# Shaping a minibinder against a lactoylglutathione lyase family enzyme

Our target is a catechol 2,3-dioxygenase-like lactoylglutathione lyase family enzyme from Actinomycetota.

Target sequence: MTLEVAMDMALTGFHHIKLPVSDLALSRDWYERVLGLAVHLEFVEEGTLMGVALKDPSGTVELALRCDPARAAALAGFDPIALCVPGRAELAAWHGRLEELGEPHGGIVTGAVGHVLVGLHDPDGIEIRLYSPHPQPGQGSEQQEPRP

Starting binder: LPPVLRRLSPAERAAYLEVAGQRPTRAEFEAFLHRLFKERAAARGGTRDIRFRINPKAYPGPRLTDAQLLDILDYALRPEASVPDR

Folding the sequences together gives this model.
């Protein structure tokens, strides 16, 4: 007797995001201090940091850092990652945290898809955006029109 | 078979299961990972000496659970840790 099991072909989310960095220790410290990520594991060879694995406190965001200066330079100024925060109040709290840290950023802008903290760059100039989506799809969408 | 264990050879998997069965501390599992990667480097004719640091805030307690061991192993086996020795 053979039991047929239907294959679930759904994608369920990101397992992790990998970023190139030019200096692992510098970037590890930046992601810990600025984004509140926690180091889970480090790889070290003869006193040299080779790799870092980080997660946010809830365990839903996972970041892996790899030393690759050429690729990090190629991504400078690009915004490859947008991280969700629970809502507008939490986005404002993130904004206030960046102000307290003295961390450069472009503030919060409002667009068609929600509110976005822009201009936050890691040590290699890779932009990390924080998004608060509009709270009610199909309602409250009469927000100010986005600027290009 | 947990997917991460498919990335181990039969001999490596046997060694993992022996260590996991003893409910290792972080330091004991760090030592296992160090041996694993040292043996892999030697098999490729290399001498790389990669060591792992398991963060106790991420993996608390005096001894690691099976789920914690698999999670740590998954991180350790990512391509950046297995780069060929030069």
């Amino acid at each position: 007797m053979t039991l047929e099991v239907a294959m679930d072909m759904a994608l369920t989310g990101f397992h992790h995001i990998k970023l190139p960095v030019s200096d692992l220790a510098l970037s590890r410290d930046w992601y810990e201090r600025v984004l509140g990520l926690a180091v889970h594991l480090e790889f070290v060879e003869e006193g040299t940091l080779m790799g870092v694995a980080l997660k946010d406190p809830s365990g839903t965001v996972e970041l892996a850092l790899r030393c690759d200066p050429a690729r990090a330079a190629a991504l400078a100024g690009f915004d490859p990652i947008a991280l969700c925060v629970p809502g507008r109040a939490e986005l404002a709290a993130w904004h206030g945290r960046l102000e307290e840290l003295g961390e450069p950023h472009g503030g919060i802008v409002t667009g068609a898809v929600g509110h976005v903290l822009v201009g936050l760059h890691d040590p290699d100039g890779i932009e990390i955006r924080l998004y608060s989506p509009h709270p009610q799809p199909g309602q409250g969408s009469e927000q100010q029109e986005p600027r290009p | 078979l947990p997917p991460v264990l498919r990335r181990l050879s039969p001999a490596e998997r046997a060694a993992y299961l022996e260590v996991a069965g003893q409910r290792p501390t972080r330091a004991e599992f760090e030592a296992f990972l160090h041996r694993l990667f040292k043996e892999r480097a030697a098999a490729r004719g290399g001498t790389r000496d990669i060591r792992f640091r398991i963060n106790p805030k991420a993996y608390p307690g005096p001894r690691l659970t099976d789920a914690q061991l698999l999670d740590i192993l998954d991180y350790a086996l990512r391509p950046e840790a297995s780069v060929p020795d030069r």

Every structure and outcome here comes from a computational model, so treat them as plausible predictions that nobody has measured.

## The binder's helix and strand

We begin with Y75W and E80A, in the binder's fourth helix. Tyr75 rests against the target's His40, Leu41, Ala53, Lys55 and Glu62, while Glu80 only grazes the surface. In this variant, the predicted bond with the target is about as strong as in the starting design, which remains our running best. Trp75 hydrogen-bonds to target His40 and Glu62 but leaves Leu41 and Lys55, so gains and losses may cancel.

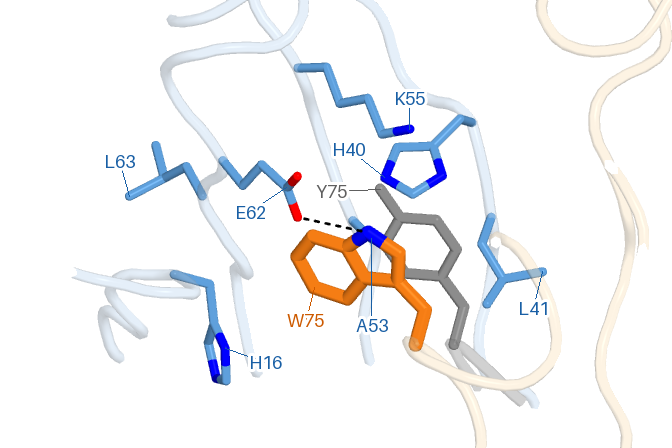
Y75W near target His40 and Glu62, with the old side chain gray, the new one orange and target residues blue. The close-ups each come from a single predicted structure, whose polar contacts are dashed; some don't hold up in repeat predictions, and the text doesn't count them.

Next is R53K, on the binder's strand. Arg53 makes a backbone hydrogen bond and a salt bridge to target Glu42, and touches Val44. Were the binder to take on R53K, we would expect essentially no change in binding. Lysine keeps only the backbone bond, suggesting that the salt bridge adds little. We stay with arginine.

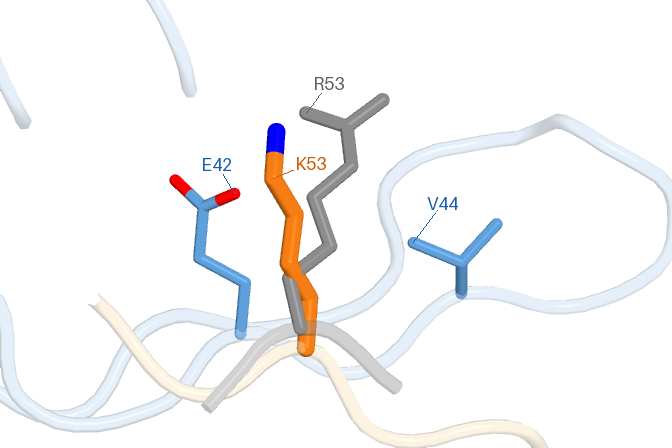
R53K beside target Glu42 and Val44.

Now take F52V with P79W. On the strand, Phe52 touches target Leu41 and Phe43; in the helix, Pro79 has no lasting contact. This variant should, by prediction, bind far more tightly than the running best, and we carry both changes forward.

Trp79 lies against target Phe43, Met50, Gly51 and Arg66 and hydrogen-bonds to Glu45, while Val52 keeps only Phe43. Binder Asp49 also gains backbone bonds to target Glu46, though binder Arg48 loses its salt bridge to Glu45. Burying a broad indole ring is the likeliest explanation, but this step cannot separate the two changes.

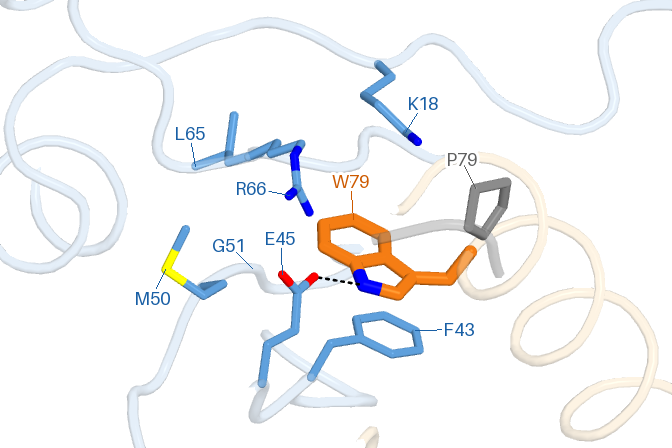
P79W among target Phe43, Glu45, Met50, Gly51 and Arg66.

The next step combines D49V and R78W. Asp49, in a loop, makes those bonds to target Glu46, and Arg78, in the helix, skims target His15 and His16. With both in place, computed binding is about the same as for the running best, so neither stays. Trp78 settles against target His16 and Lys18, perhaps making up for the bonds that Val49 gives up.

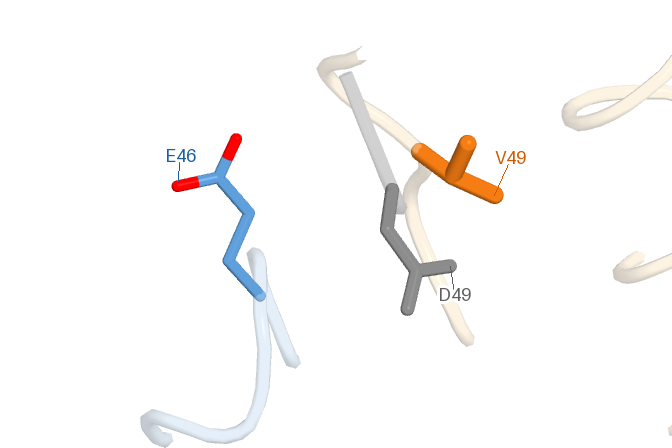
D49V next to target Glu46.

## The outer loops and the helix face

Consider P2D and R63D, at loop positions with no stable hold on the target. Versus the running best, this variant is predicted to bind about equally well. Neither aspartate finds a partner, probably because both lie outside the interface, and we leave them behind.

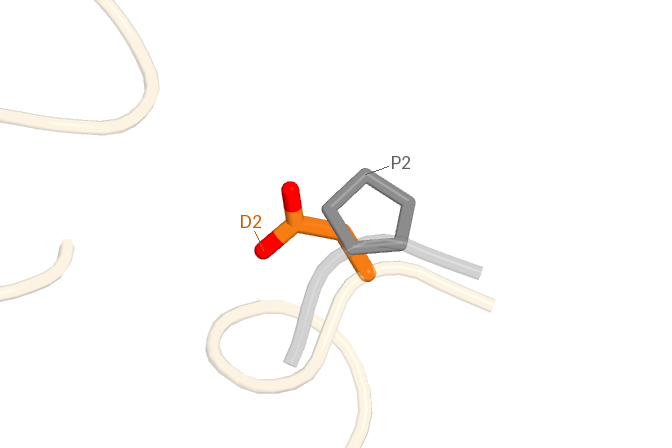
P2D, with no target residue near enough to draw.

Now we try R53M and W79F. Arg53 meets target Glu42 and Val44, and Trp79 covers the patch around target Phe43. In this variant, the modelled bond with the target is far weaker than in the running best. Met53 lacks the salt bridge and the Val44 contact, and Phe79 loses target Gly51 and the hydrogen bond to Glu45. Since R53K shed that salt bridge harmlessly, suspicion falls on the smaller ring, which has no NH to donate.

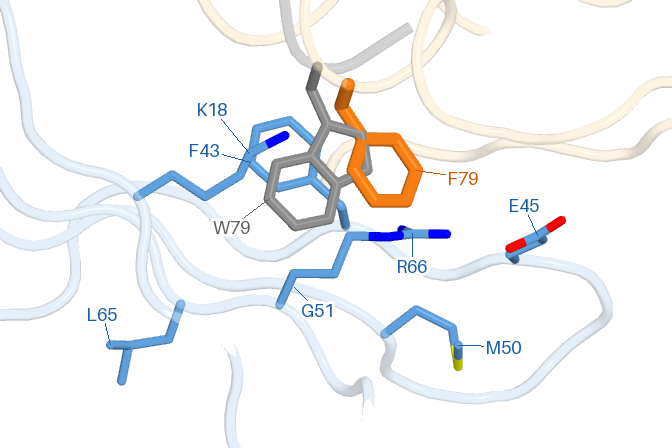
W79F with target Phe43, Glu45, Met50, Gly51 and Arg66.

At the binder's tail, R86K replaces an arginine that forms a salt bridge with target Glu46. Were we to adopt it, predicted binding would hardly move. Lys86 only brushes Glu46, so this terminal charge pair seems dispensable. The running best stands.

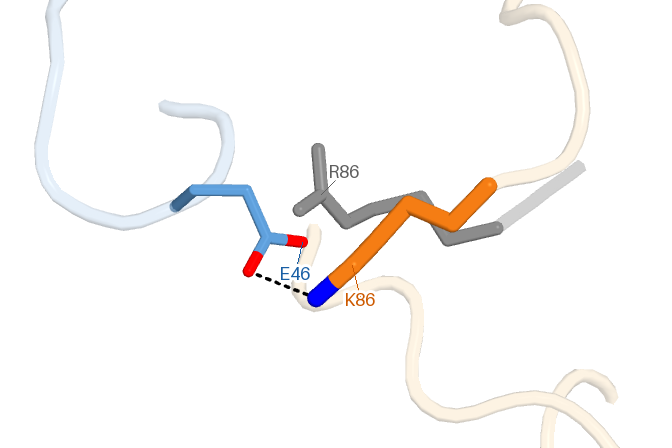
R86K near target Glu46.

What about Y75W by itself? Tyr75 now touches target His15, His40, Leu41, Phe43, Ala53 and Glu62. The Y75W variant is expected to bind more tightly than the running best, and it takes over. Tryptophan keeps all those neighbours, adds target His16 and Ala64, and hydrogen-bonds to Glu62, so it probably fills the site more completely. Why did our first step show no gain? Either E80A offset it, or the benefit depends on the changes adopted since.

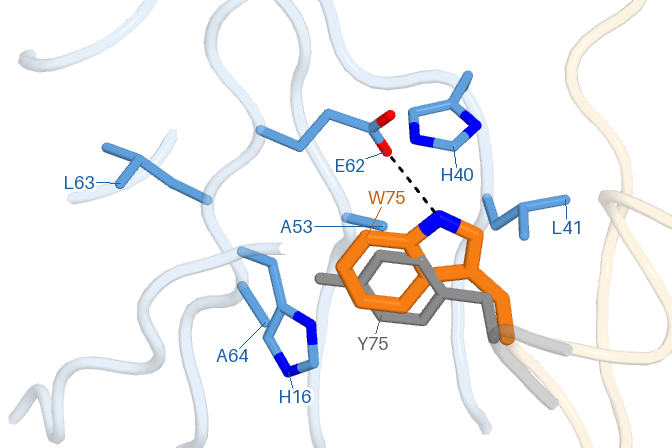
Y75W among target His16, His40, Leu41, Glu62 and Ala64.

## Around the target's Lys18, His40 and Lys55

Staying on the helix, we make D71E and S82D. Asp71 forms a salt bridge with target Lys55, and Ser82 hydrogen-bonds to target Lys18. With these changes in place, predicted binding roughly matches the running best, which we keep. Asp82 gains a salt bridge to Lys18, while Glu71 holds Lys55 but sits near the target's negative Glu62. Attraction and repulsion may balance.

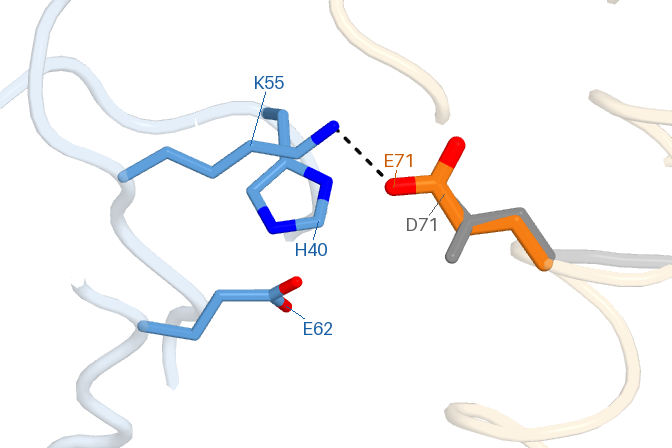
D71E with target His40, Lys55 and Glu62.

Y59N replaces a loop tyrosine that leans on target His40 and hydrogen-bonds to it. Versus the running best, Y59N binds about equally well in the model. Asn59 bonds to both the side chain and backbone of His40, which may compensate for the lost ring packing. We keep tyrosine.

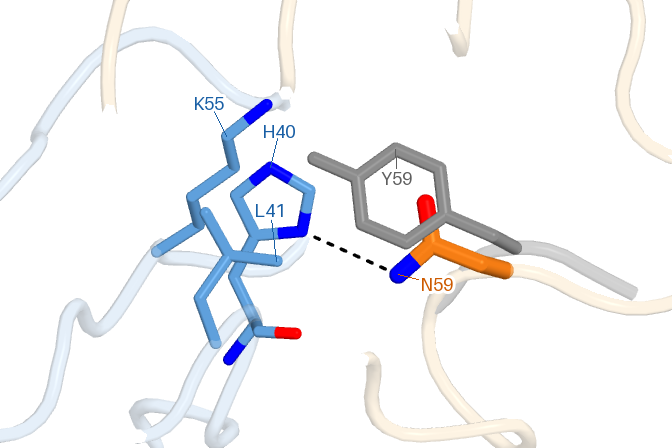
Y59N near target His40, Leu41 and Lys55.

Next come I50Y and W79K. Ile50, on the strand, scarcely reaches target Val44 and Glu45; Trp79 covers its usual patch, now including target Lys18. In this variant, the computed bond with the target is weaker than in the running best. Both new residues touch target Phe43, but Lys79 loses the ring's other contacts and brings a positive charge near Lys18. Lost packing and repulsion plausibly outweigh anything Tyr50 adds.

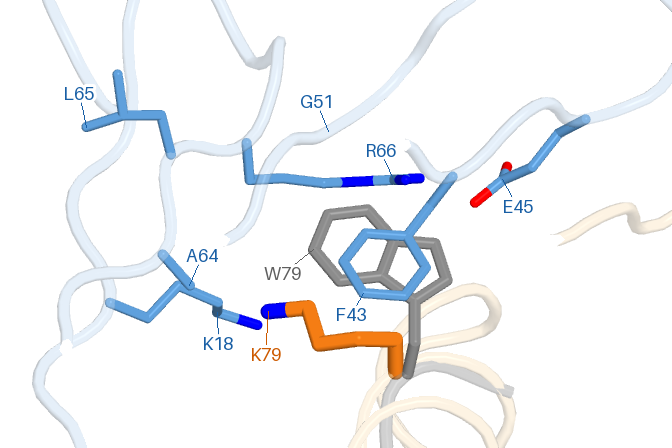
W79K among target Lys18, Phe43, Glu45 and Arg66.

## Along the target's strand and its neighbours

R51E reverses the charge of a strand residue whose backbone bonds to that of target Val44. Were the binder to take on R51E, the expected result would be no real change in binding. The bond survives, as it can when the main chain does the work. Arg51 stays.

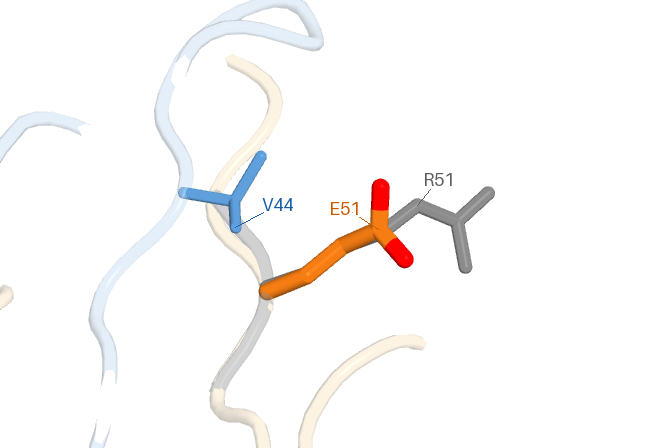
R51E opposite target Val44.

Now for V52L and Y59R. Val52 touches target Phe43, and Tyr59 sits on target His40. This variant should bind less tightly than the running best, the model predicts. Leu52 adds target Leu41, while Arg59 keeps a hydrogen bond to His40 but loses the packing and approaches the target's positive Lys55. Repulsion may be responsible, or the larger leucine may shift the strand, where binder Arg53 stops packing against target Glu42.

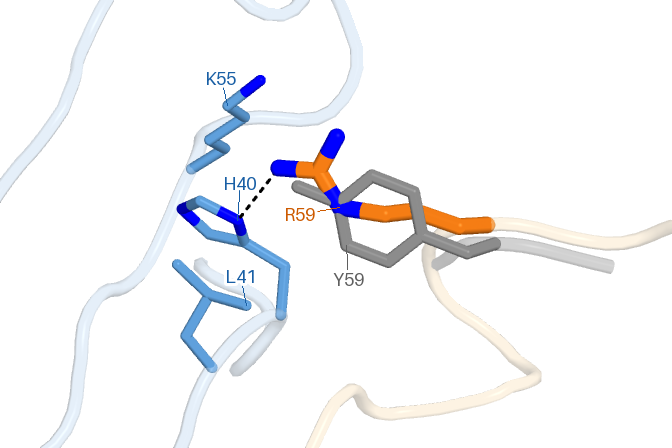
Y59R near target His40, Leu41 and Lys55.

Back on the helix, we combine D74L with the reversal W75Y. Asp74 hydrogen-bonds to target His15, and Trp75 spans the site around target Leu41. With both in place, predicted binding is weaker than for the running best. Leu74 trades its hydrogen bond for packing. Tyr75 still bonds to target Glu62 but loses His16, Phe43, Ala53 and Ala64. That fits the earlier preference for tryptophan, though Leu74 may contribute.

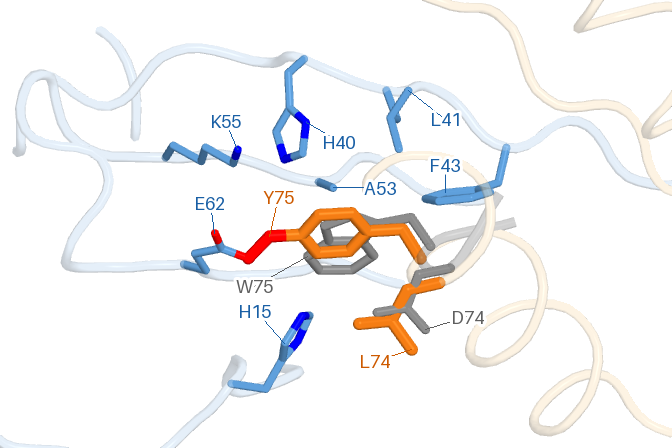
W75Y and D74L with target His15, His40, Leu41, Phe43 and Glu62.

Just past the helix, V83E replaces a valine resting on target Glu45. Versus the running best, V83E is predicted to bind worse. Glu83 gains a salt bridge to target Arg66, but it also puts one carboxylate beside another at Glu45, which probably costs more. So when you add a charge, check all its neighbours.

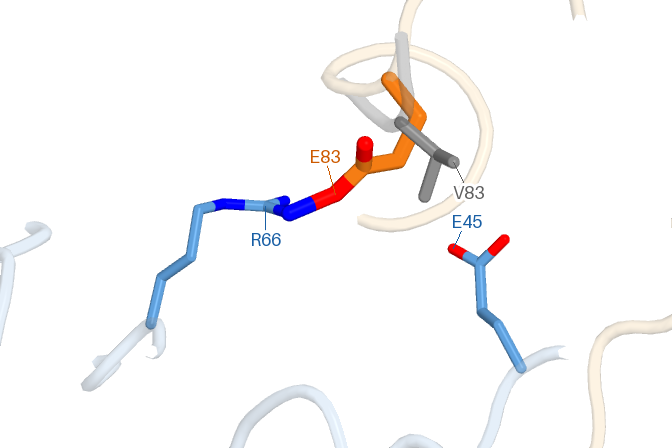
V83E beside target Glu45 and Arg66.

Then we have I50M and A76R. Both old residues make only glancing contact, Ile50 with target Val44 and Glu45, and Ala76, in the helix, with target Phe43. In this variant, the predicted bond is weaker than in the running best. Met50 reaches Glu45 and Arg76 gains nothing, while binder Trp79 loses target Met50. The tryptophan's seating may be disturbed, but the contacts give no clear cause.

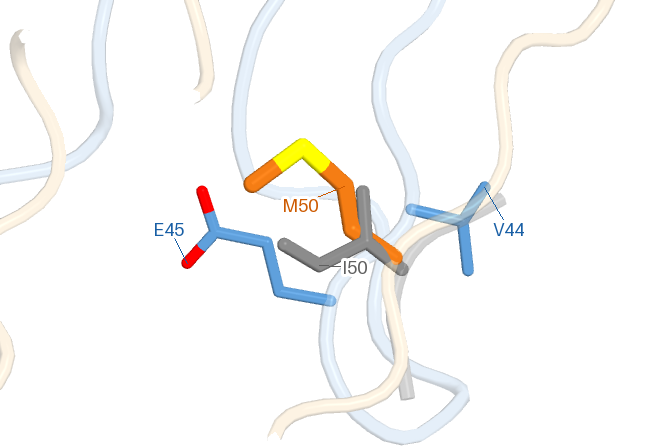
I50M near target Val44 and Glu45.

We revisit R51E, this time with I54L. On the strand, Arg51 pairs with the backbone of target Val44, and Ile54 touches target Leu41. Were the binder to take on both, modelled binding would stay about level, so we keep neither. Both contacts persist. Binder Arg53 loses its salt bridge to target Glu42, again suggesting that it matters little.

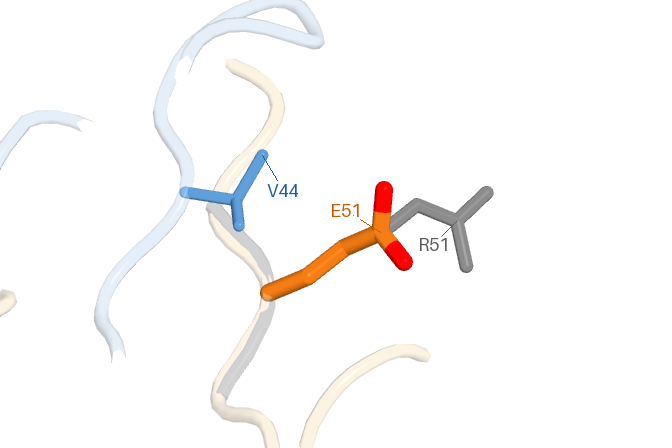
R51E, from the variant with I54L, beside target Val44.

Now take N55M and R78V. Asn55, in the loop after the strand, touches target His40 and hydrogen-bonds to the backbones of Val39 and His40; Arg78 hardly meets target His15 and His16. This variant is expected to bind more tightly than the running best, and we keep both changes. Met55 retains the backbone bond to His40 and lies along target Val39, His40 and Glu42, while Val78 stays peripheral. Binder Val52 also picks up target Leu41. Broader packing is a reasonable explanation, although neither change is tested alone.

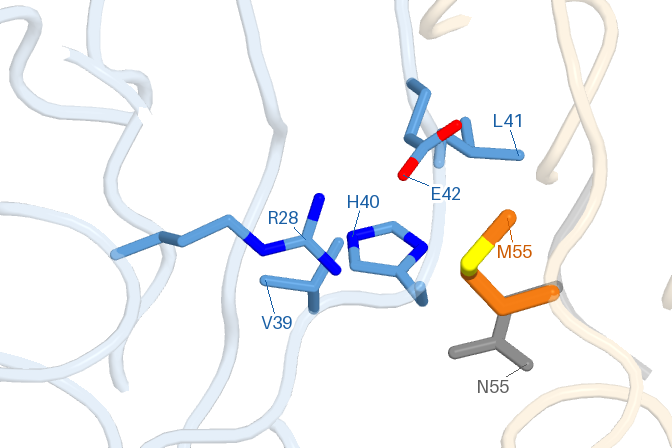
N55M alongside target Val39, His40 and Glu42.

## What this target wants

Our best design overall carries F52V, N55M, Y75W, R78V and P79W. It is predicted to bind far better than the start, with a confidently modelled interface.

Final binder: LPPVLRRLSPAERAAYLEVAGQRPTRAEFEAFLHRLFKERAAARGGTRDIRVRIMPKAYPGPRLTDAQLLDILDWALVWEASVPDR

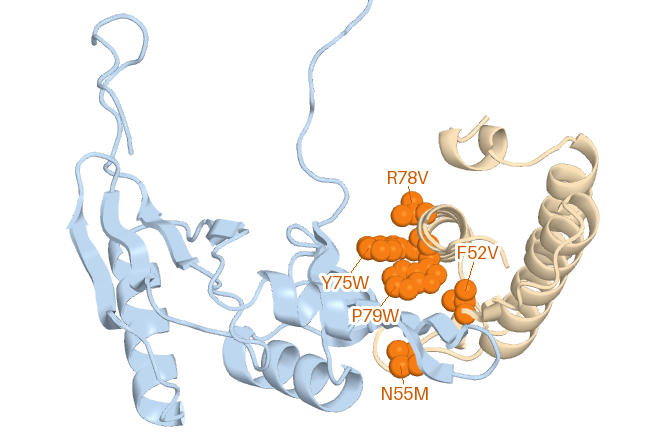
The final complex, with the target pale blue, the binder pale orange and side chains that differ from the start as orange spheres.

The predictions favor tryptophans at binder positions 75 and 79, each covering a broad patch of the target's strands and hydrogen-bonding to a target glutamate, Glu62 and Glu45 respectively. Trp75 has support from a single change; the case for Trp79 rests on consistent results from paired changes.

They also favor a binder strand and flanking loops whose backbone, at positions 49, 51, 53 and 55, pairs with target Glu46, Val44, Glu42 and His40. Position 51 tolerates a charge reversal, and 53 accepts lysine. The preferred design has a small hydrophobic residue at 52, methionine at 55, and an uncharged hydrogen-bonding partner for target His40 at 59.

Finally, the predictions argue against shrinking either tryptophan, placing an acid at binder position 83 and, more tentatively, adding positive charge at 59, 76 or 79. On this surface, they reward broad packing more reliably than extra salt bridges.